# Reading an antibody interface with a HypC family chaperone

The target is a bacterial HypC/HybG/HupF family hydrogenase formation chaperone: MCLAVPMRLIKFEGVNGIAEIDGVKRNVNLSFIENPEIGDYLIIHAGFAIQKLDEKEAMENIRLIKEMWEMQ

The starting binder is an antibody Fv: VH: QVQLVQSGAEVKKPGSSVKVSCKASGYTFSTSVISWVRQAPGQGLEYLGIIFIILDTTNYNEKFKGRVTITADKSTSTAYMELSSLRSEDTAVYYCARPEEDDEDYSLGIYVWGQGTMVTVSS VL: DVVMTQSPLSLPVTLGQPASISCRSSQSVQNFDGTSQLYWFQQRPGQSPRRLIYKASNRDSGVPDRFSGSGSGTDFTLKISRVEAEDVGVYYCMQDFFLPITFGQGTKLEIK

Computed backbone of the complex, before any changes:
């Protein structure tokens, strides 16, 4: 199952971004994100950030994903 | 084999709405992306909008001023495009399309196309 | 919106001769990693479009090697090294770096 893992925005210029989780970096298009900021947690799909999560939502999603991964 | 099969041709009067369906098979629909593109007779390709099915995230071409609505039904693996307040200029072939299934770096890179649905708007 | 400008719009070619189609975007469509979000499509008469090239220079599976794409940033070219009868149709460039997605006007390739 392809779950959307939140990634943190670490660099951007216009719609052109770089997001990271656990040292893994990905290009991200920010066209759907209003007023992006470094440190935003983003749901990325098909190379686009399609949702911005607040810190609480992001931490919960990361926790749930890690729990699912550990149960394997 | 990945396929996108669209609903049949429609003839509509100005001011009405049309809803075109796009049934997907041969891949995982729930985490996919479906774009909609149209082509008026003898003319080029024009983007209408897109849906990221995983979160129901949509984007629409502003040119249509809110006349386009794109939805998806995961239980039937079918995407829909509805165009309201139809005008004669909306006469076109309407296509659904999607990116390659296993492509992490093919952002929206439209790859698989439906067969097209002719919508004719005439009074 | 990013304007994609193709030239020529009409391209008559003798069988077996090369063809070249230009596409220029009004803004750069290049990612941080240097790849460009630029695609080429072929539409044969009466058919749905078919993708030929993704990310400016990558040929899709099943596309003949006489097709090649090049360019980056704002200027892109599709080349056909030797035109065959089956290549008749309209060719479109497309960008998906900015929303809305935009297409070039199309280049109609015909055999002289």
């Amino acid at each position: 199952m392809c779950l959307a893992v939140p990634m943190r925005l670490i660099k951007f210029e216009g719609v052109n971004g770089i997001a990271e989780i656990d040292g893994v970096k990905r290009n991200v298009n920010l066209s759907f994100i209003e007023n992006p900021e470094i440190g935003d947690y983003l749901i990325i799909h098909a190379g686009f950030a399609i949702q911005k999560l607040d810190e609480k939502e992001a931490m919960e999603n990361i926790r749930l994903i890690k729990e699912m991964w550990e149960m394997q | 084999q990945v396929q996108l099969v669209q609903s049949g041709a429609e003839v509509k009067k100005p001011g009405s709405s049309v809803k075109v369906s796009c049934k997907a098979s041969g891949y995982t629909f729930s985490t996919s992306v479906i774009s909609w593109v149209r082509q008026a007779p003898g003319q080029g390709l024009e983007y209408l909008g897109i849906i990221f099915i995983i979160l129901d995230t949509t984007n629409y071409n502003e040119k249509f001023k809110g006349r386009v609505t794109i939805t998806a039904d995961k239980s039937t693996s079918t995407a829909y495009m509805e165009l309201s307040s139809l005008r004669s200029e909306d006469t076109a072939v309407y296509y659904c399309a999607r990116p390659e299934e296993d492509d992490e770096d093919y952002s929206l890179g439209i790859y698989v196309w439906g067969q097209g649905t002719m919508v004719t708007v005439s009074s | 919106d990013v304007v994609m400008t193709q030239s020529p719009l009409s391209l008559p070619v003798t069988l077996g001769q090369p063809a070249s189609i230009s596409c220029r975007s009004s803004q750069s469509v290049q990612n941080f990693d240097g790849t460009s979000q630029l695609y080429w499509f072929q539409q044969r008469p009466g058919q749905s479009p078919r993708r030929l090239i993704y990310k400016a220079s990558n040929r899709d599976s099943g596309v003949p090697d006489r097709f090649s794409g090049s360019g980056s940033g704002t200027d892109f070219t599709l080349k056909i090294s030797r035109v065959e009868a089956e290549d008749v149709g309209v060719y479109y460039c497309m960008q998906d770096f900015f929303l809305p997605i935009t297409f070039g006007q199309g280049t109609k390739l015909e055999i002289k």

Numbering runs sequentially along each chain. Antibody residues are always labelled heavy or light, and all others belong to the target. The structures and binding effects here are all computed, not measured.

The heavy chain meets a largely hydrophobic target surface made of Phe32, His45, Phe48 and Ile50. The light chain covers the strands and turn from Lys11 to Ile18, along with Asn27 and Asn29. Each trial mutates the working design, the best so far, and its mutations are kept only if it ranks higher.

## The heavy-chain loops

The first trial, heavy Leu108Tyr, replaces a CDR-H3 leucine resting on target Phe48. Predicted binding is about the same. The tyrosine lies against Ala46 and Gly47 instead, and light-chain contacts with Val15 and Asn16 are lost, so gains and losses may cancel.

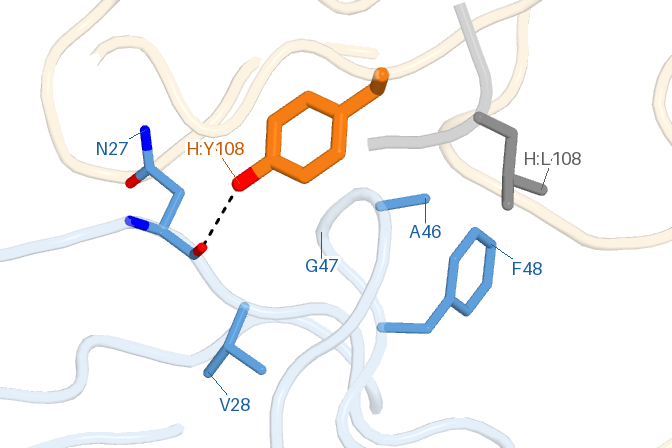
Heavy Leu108Tyr, with the old side chain in gray, the new one in orange, and target residues including Ala46, Gly47 and Phe48 in blue. In every panel, a dashed line is a polar contact in that particular model; the discussion ignores those that don't recur across predictions.

Heavy Ser32Asn changes a CDR-H1 residue that grazes target His45. The ranking holds steady. Asparagine also only brushes the histidine, which probably leaves it little influence.

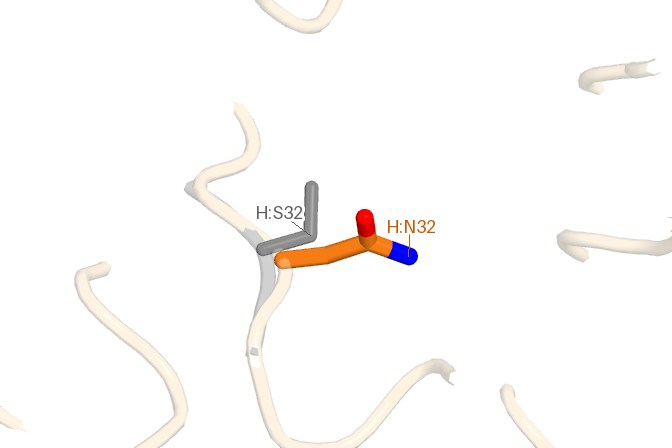
A close view of heavy Ser32Asn.

Heavy Leu55Arg, heavy Ser107Gly and light Asp60Ala come together. The leucine sits against target Ile43, Ile50 and Gln51, the serine skims Ala46 and Gly47, and the aspartate has no lasting contact. The calculation shows no clear preference. Arginine loses Ile43 but hydrogen-bonds to Gln51, plausibly an even trade, while the other two positions remain peripheral.

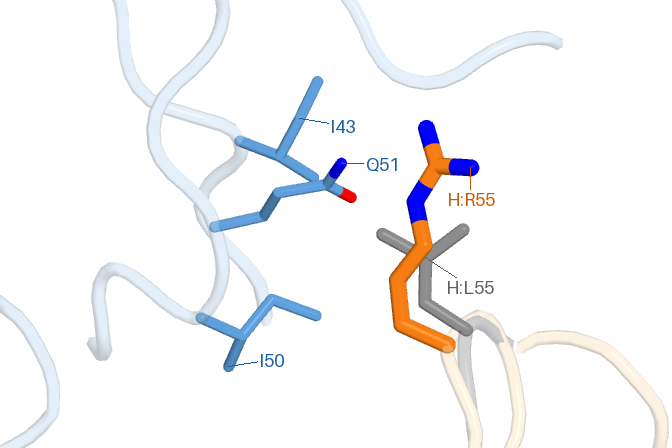
Heavy Leu55Arg beside target Ile43, Ile50 and Gln51.

## The phenylalanines and their neighbors

Light Phe32Thr, light Phe97Asp and light Phe98Met replace three rings. The first, in CDR-L1, covers target Lys11, Phe12 and Asn16 through Ile18. The CDR-L3 pair rests on Val15, with light Phe97 also touching Asn16 and making a backbone hydrogen bond to Asn29. Predicted affinity falls sharply, and the binder cannot be placed reliably. Lost aromatic packing is a likely cause, though no single mutation can be blamed.

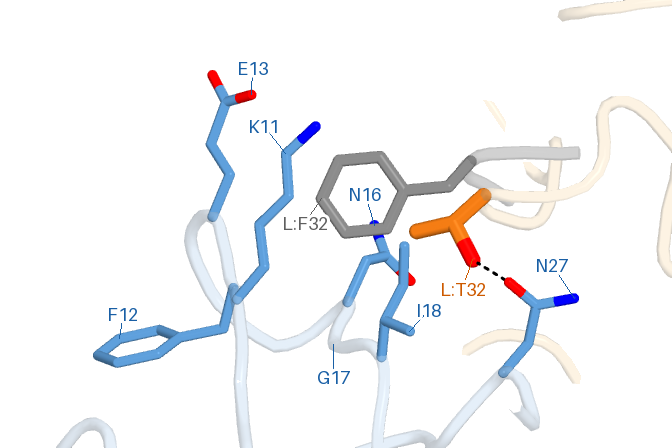
Light Phe32Thr with target Lys11, Phe12, Asn16 and Ile18.

The next trial combines heavy Val33Lys, heavy Phe52Asn and light Asn31Ile. The CDR-H2 phenylalanine nestles among target Phe32, His45, Phe48 and Ile50. The valine only grazes His45 and Ala46, as light Asn31 does Asn16 and Asn27. This variant ranks far lower and has no dependable pose. Placing polar and charged groups by a hydrophobic patch could explain the drop.

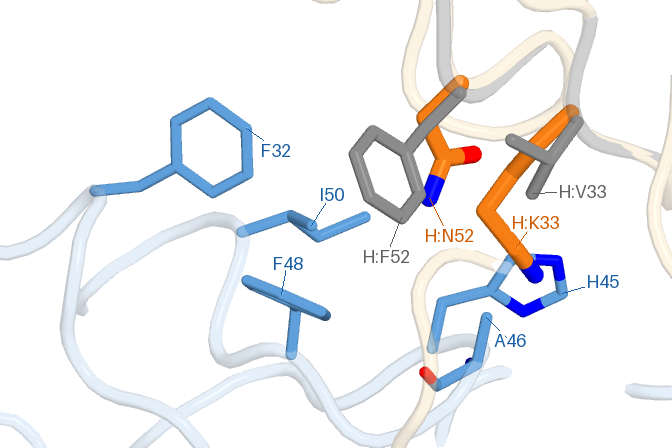
Heavy Phe52Asn and heavy Val33Lys, overlaid on the earlier pose near target Phe32, His45 and Phe48.

Heavy Ser30Met, heavy Thr57Met and light Asn31Ser follow. The threonine touches target Phe32 and Ile50, while heavy Ser30 skims Met1 and the asparagine skims Asn16 and Asn27. The modelled interaction gets weaker. With the pose uncertain, the contacts cannot say why.

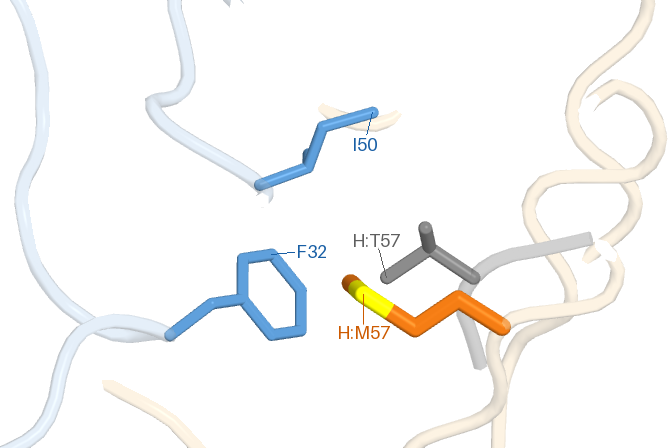
Heavy Thr57Met with target Phe32 and Ile50.

## Around target Phe32 and Phe48

Light Leu99Ile reshapes a CDR-L3 side chain lying against target Phe32 and Phe48. Predicted affinity rises, and the mutation joins the working design. Isoleucine touches Ser31 and Phe32, while heavy Ile50 and heavy Leu108 also reach Phe32 and heavy Tyr106 reaches Gly47. Some contacts with Phe48, His45 and Lys11 disappear, so the benefit may come from broader repacking.

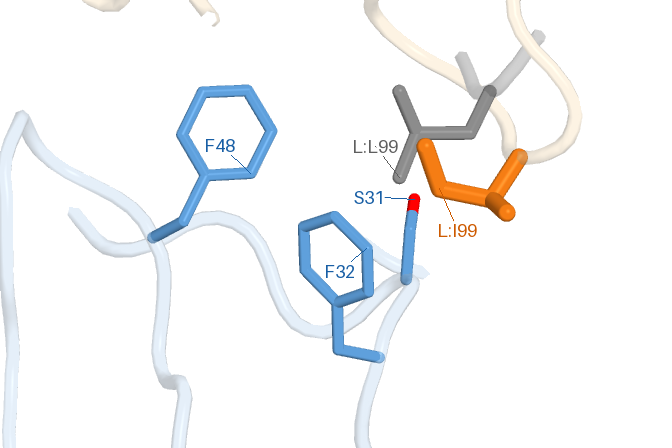
Light Leu99Ile beside target Ser31, Phe32 and Phe48.

Heavy Tyr106Leu, heavy Leu108Met and light Gln37Ile are tried together. The tyrosine touches target Asn27 and Gly47 and hydrogen-bonds to the Asn27 backbone. Heavy Leu108 spans Phe32 and Phe48, and the glutamine brushes Asn29 and Phe48. The calculation disfavors the set. The new leucine keeps packing but lacks the hydrogen bond, methionine loses Phe32, and isoleucine makes no steady contact. Light-chain hydrogen bonds to Asn16 and Ser31 also vanish, and any of these losses might contribute.

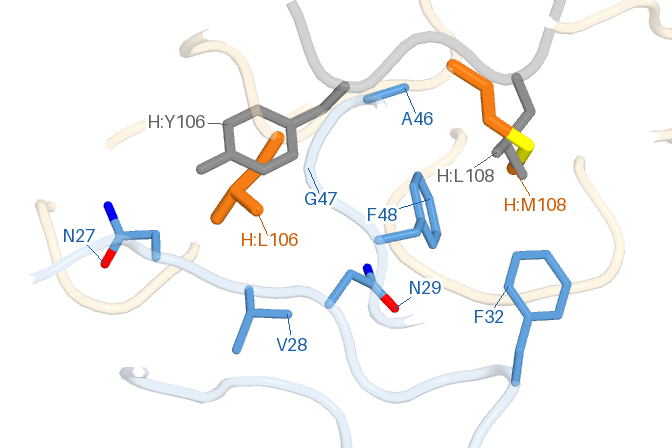
Heavy Tyr106Leu and heavy Leu108Met near target Asn27, Phe32, Gly47 and Phe48.

Heavy Phe52Thr alone replaces the ring that now touches target Phe32, His45 and Ile50. Predicted binding is much weaker, and no trustworthy pose emerges. Like asparagine before it, threonine is probably too small and polar to cover this patch.

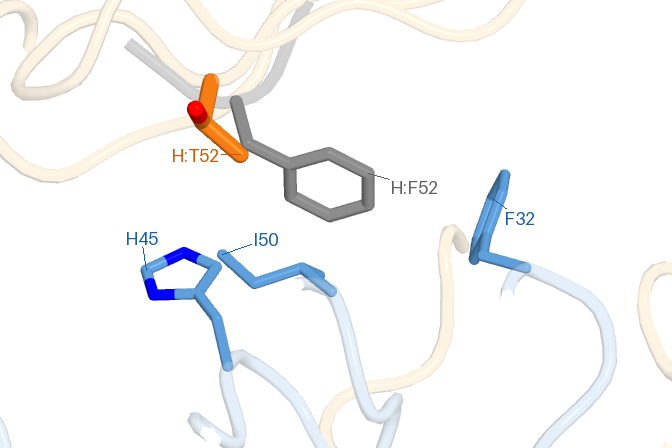
Heavy Phe52Thr, overlaid on the earlier pose with target Phe32, His45 and Ile50.

## Along the target's strands

Light Phe32Leu changes the residue lying across target Asn16, Gly17, Ile18 and Asn27, with a backbone hydrogen bond to Asn16. It ranks lower. Leucine retains only packing against Asn16, suggesting that hydrophobicity cannot substitute for a broad, flat ring.

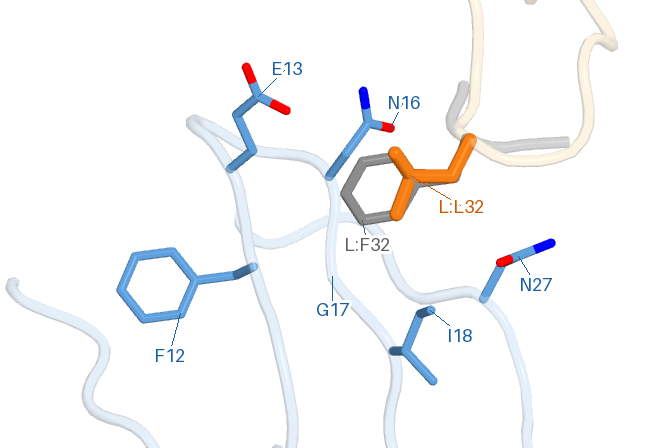
Light Phe32Leu near target Asn16, Gly17, Ile18 and Asn27.

Heavy Thr57Ile alters a CDR-H2 residue that now only grazes target Ile50. Predicted affinity hardly moves. Isoleucine meets Ile50 and Gln51, and heavy Asp105 gains a salt bridge to Arg26. However, heavy Leu55 loses Ile43 and Gln51, perhaps offsetting those gains.

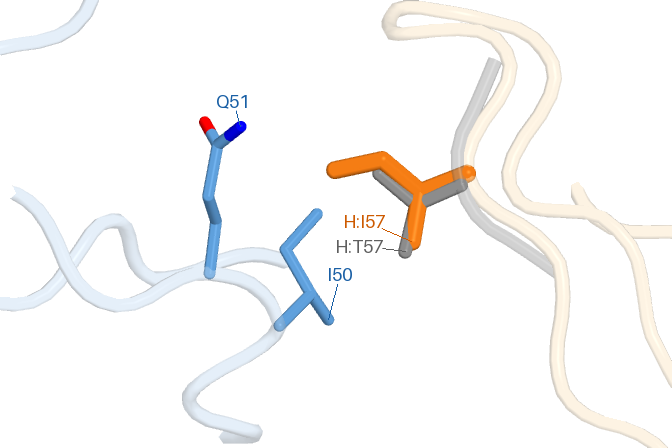
Heavy Thr57Ile beside target Ile50 and Gln51.

Light Asn31Tyr enlarges a CDR-L1 residue in faint contact with target Asn16 and Asn29. The modelled interaction gets stronger, and the mutation is kept. Tyrosine lies along Asn27, Val28 and Asn29 and hydrogen-bonds to Asn29. Contacts shift elsewhere too, with heavy Phe52 regaining Phe48 and heavy Tyr106 losing its bond to Asn27. The likely advantage is a ring that covers a strand asparagine could scarcely reach.

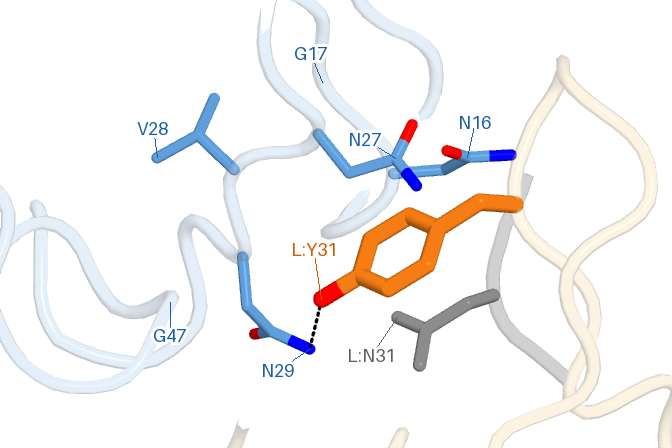
Light Asn31Tyr with target Asn27, Val28 and Asn29.

## CDR-H2 and the CDR3 loops

Heavy Thr58Leu and heavy Tyr106Asn accompany the reversal light Ile99Leu. The threonine has no steady contact, the tyrosine now rests on target Ala46, and the isoleucine touches Ser31, Phe32 and Phe48. The combination ranks higher and becomes the working design. Heavy Leu58 brushes Phe32, heavy Thr57 settles against that same ring, heavy Asn106 has no lasting partner, and light Leu99 keeps the isoleucine's contacts. These small shifts neither clearly explain the gain nor single out a mutation.

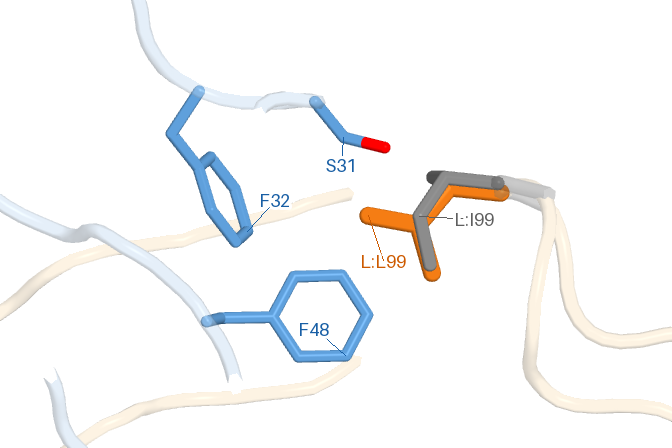
Light Ile99Leu beside target Ser31, Phe32 and Phe48.

## The CDR-L1 loop

Light Tyr31Asn restores asparagine where tyrosine lies along target Asn27, Val28 and Asn29. Predicted affinity falls steeply. Asparagine merely skims Asn16 and Asn27, supporting the idea that the ring's packing on this strand matters.

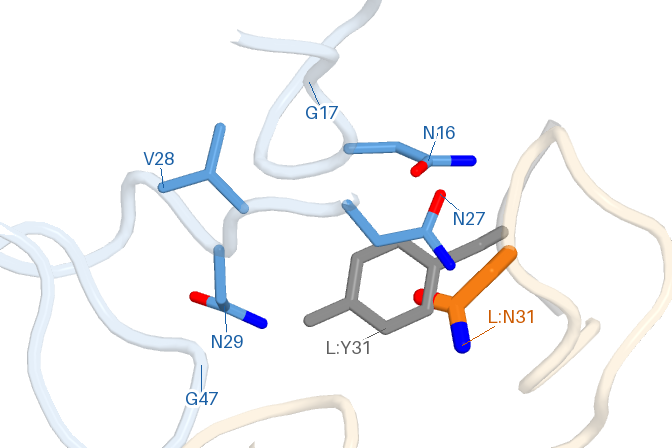
Light Tyr31Asn near target Asn16, Asn27, Val28 and Asn29.

Light Phe32Ser changes the neighboring residue, which now spans target Lys11 to Glu13 and Asn16 to Ile18 and makes a backbone hydrogen bond to Asn16. It is strongly disfavored by the calculation. Serine only grazes Asn16 and Ile18, and light Gln30 loses its own bond to Asn16. So small a side chain presumably leaves this surface uncovered.

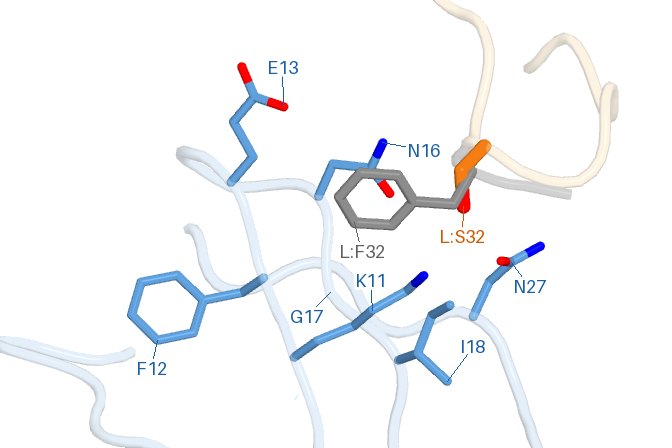
Light Phe32Ser with target Lys11, Phe12, Glu13, Asn16 and Ile18.

Light Phe32Leu is then retried against that same broad footprint. Predicted binding is weaker. Leucine keeps the hydrogen bond and much of the packing but misses target Phe12 and Glu13, while light Phe97 and light Phe98 lose Val15. The order of phenylalanine, then leucine, then serine suggests that coverage counts here.

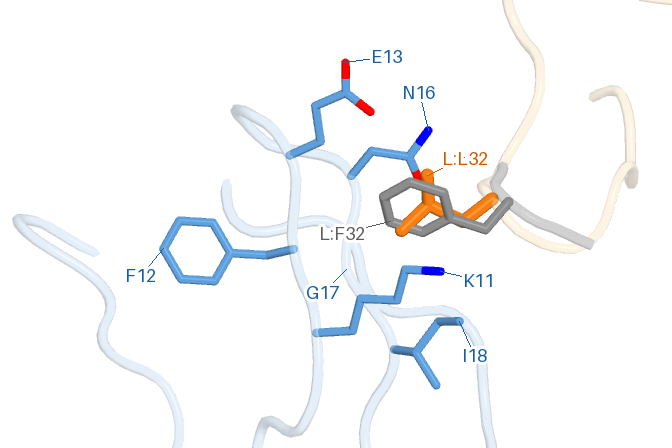
Light Phe32Leu with target Lys11 to Glu13 and Asn16 to Ile18.

## Beside target His45 and Ala46

Heavy Thr31Glu mutates a CDR-H1 residue with a backbone hydrogen bond to target His45. The modelled interaction is essentially unchanged. Glutamate adds contact with Cys2 and keeps the bond, probably because a backbone interaction depends little on the side chain.

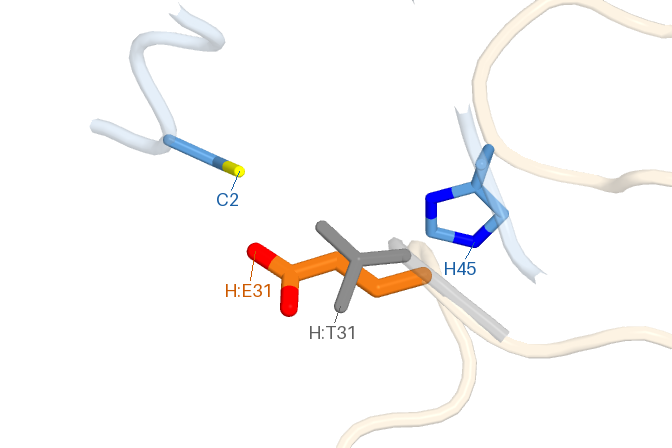
Heavy Thr31Glu beside target Cys2 and His45.

Heavy Ser107Thr adds a methyl group to a CDR-H3 residue that brushes target Ala46. It ranks about level with the working design. Threonine makes the same faint contact, so the methyl seems to find nothing to engage.

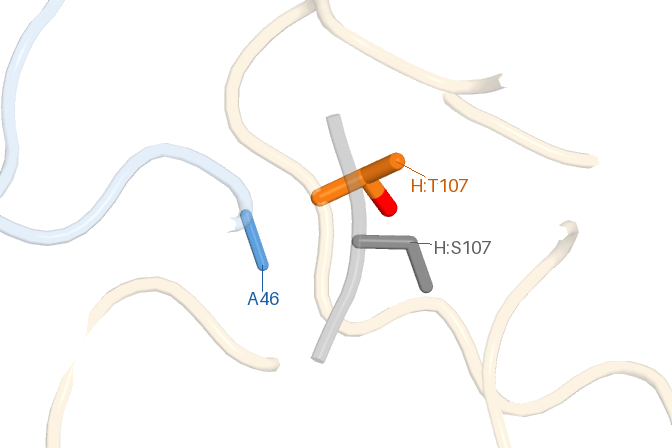
Heavy Ser107Thr near target Ala46.

## What this target wants from a binder

The best design carries heavy Thr58Leu, heavy Tyr106Asn and light Asn31Tyr, and it ranks far higher than the start, with a confidently predicted interface: VH: QVQLVQSGAEVKKPGSSVKVSCKASGYTFSTSVISWVRQAPGQGLEYLGIIFIILDTLNYNEKFKGRVTITADKSTSTAYMELSSLRSEDTAVYYCARPEEDDEDNSLGIYVWGQGTMVTVSS VL: DVVMTQSPLSLPVTLGQPASISCRSSQSVQYFDGTSQLYWFQQRPGQSPRRLIYKASNRDSGVPDRFSGSGSGTDFTLKISRVEAEDVGVYYCMQDFFLPITFGQGTKLEIK

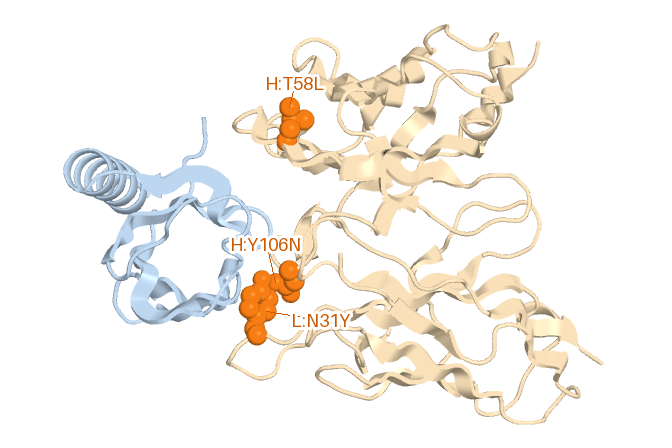
The final complex, with the target in pale blue, the binder in pale orange and side chains that differ from the start as orange spheres.

The predictions favor aromatic rings at three positions: heavy Phe52 on the patch of target Phe32, His45, Phe48 and Ile50, light Phe32 across the strands from Lys11 to Ile18, and light Tyr31 along Asn27 to Asn29. Light Phe97 and light Phe98 cover Val15 and look worth keeping, although they are mutated only in a group. Light position 99 suits a branched hydrophobic residue beside target Phe32. Isoleucine is favored in the one isolated comparison, yet the best design has leucine.

Heavy positions 31, 32, 57, 107 and 108 each accept a single substitution with little predicted effect, even where new contacts appear. What the calculation disfavors most clearly is a small polar residue in place of any of the three main rings, and at light position 32 even leucine falls short.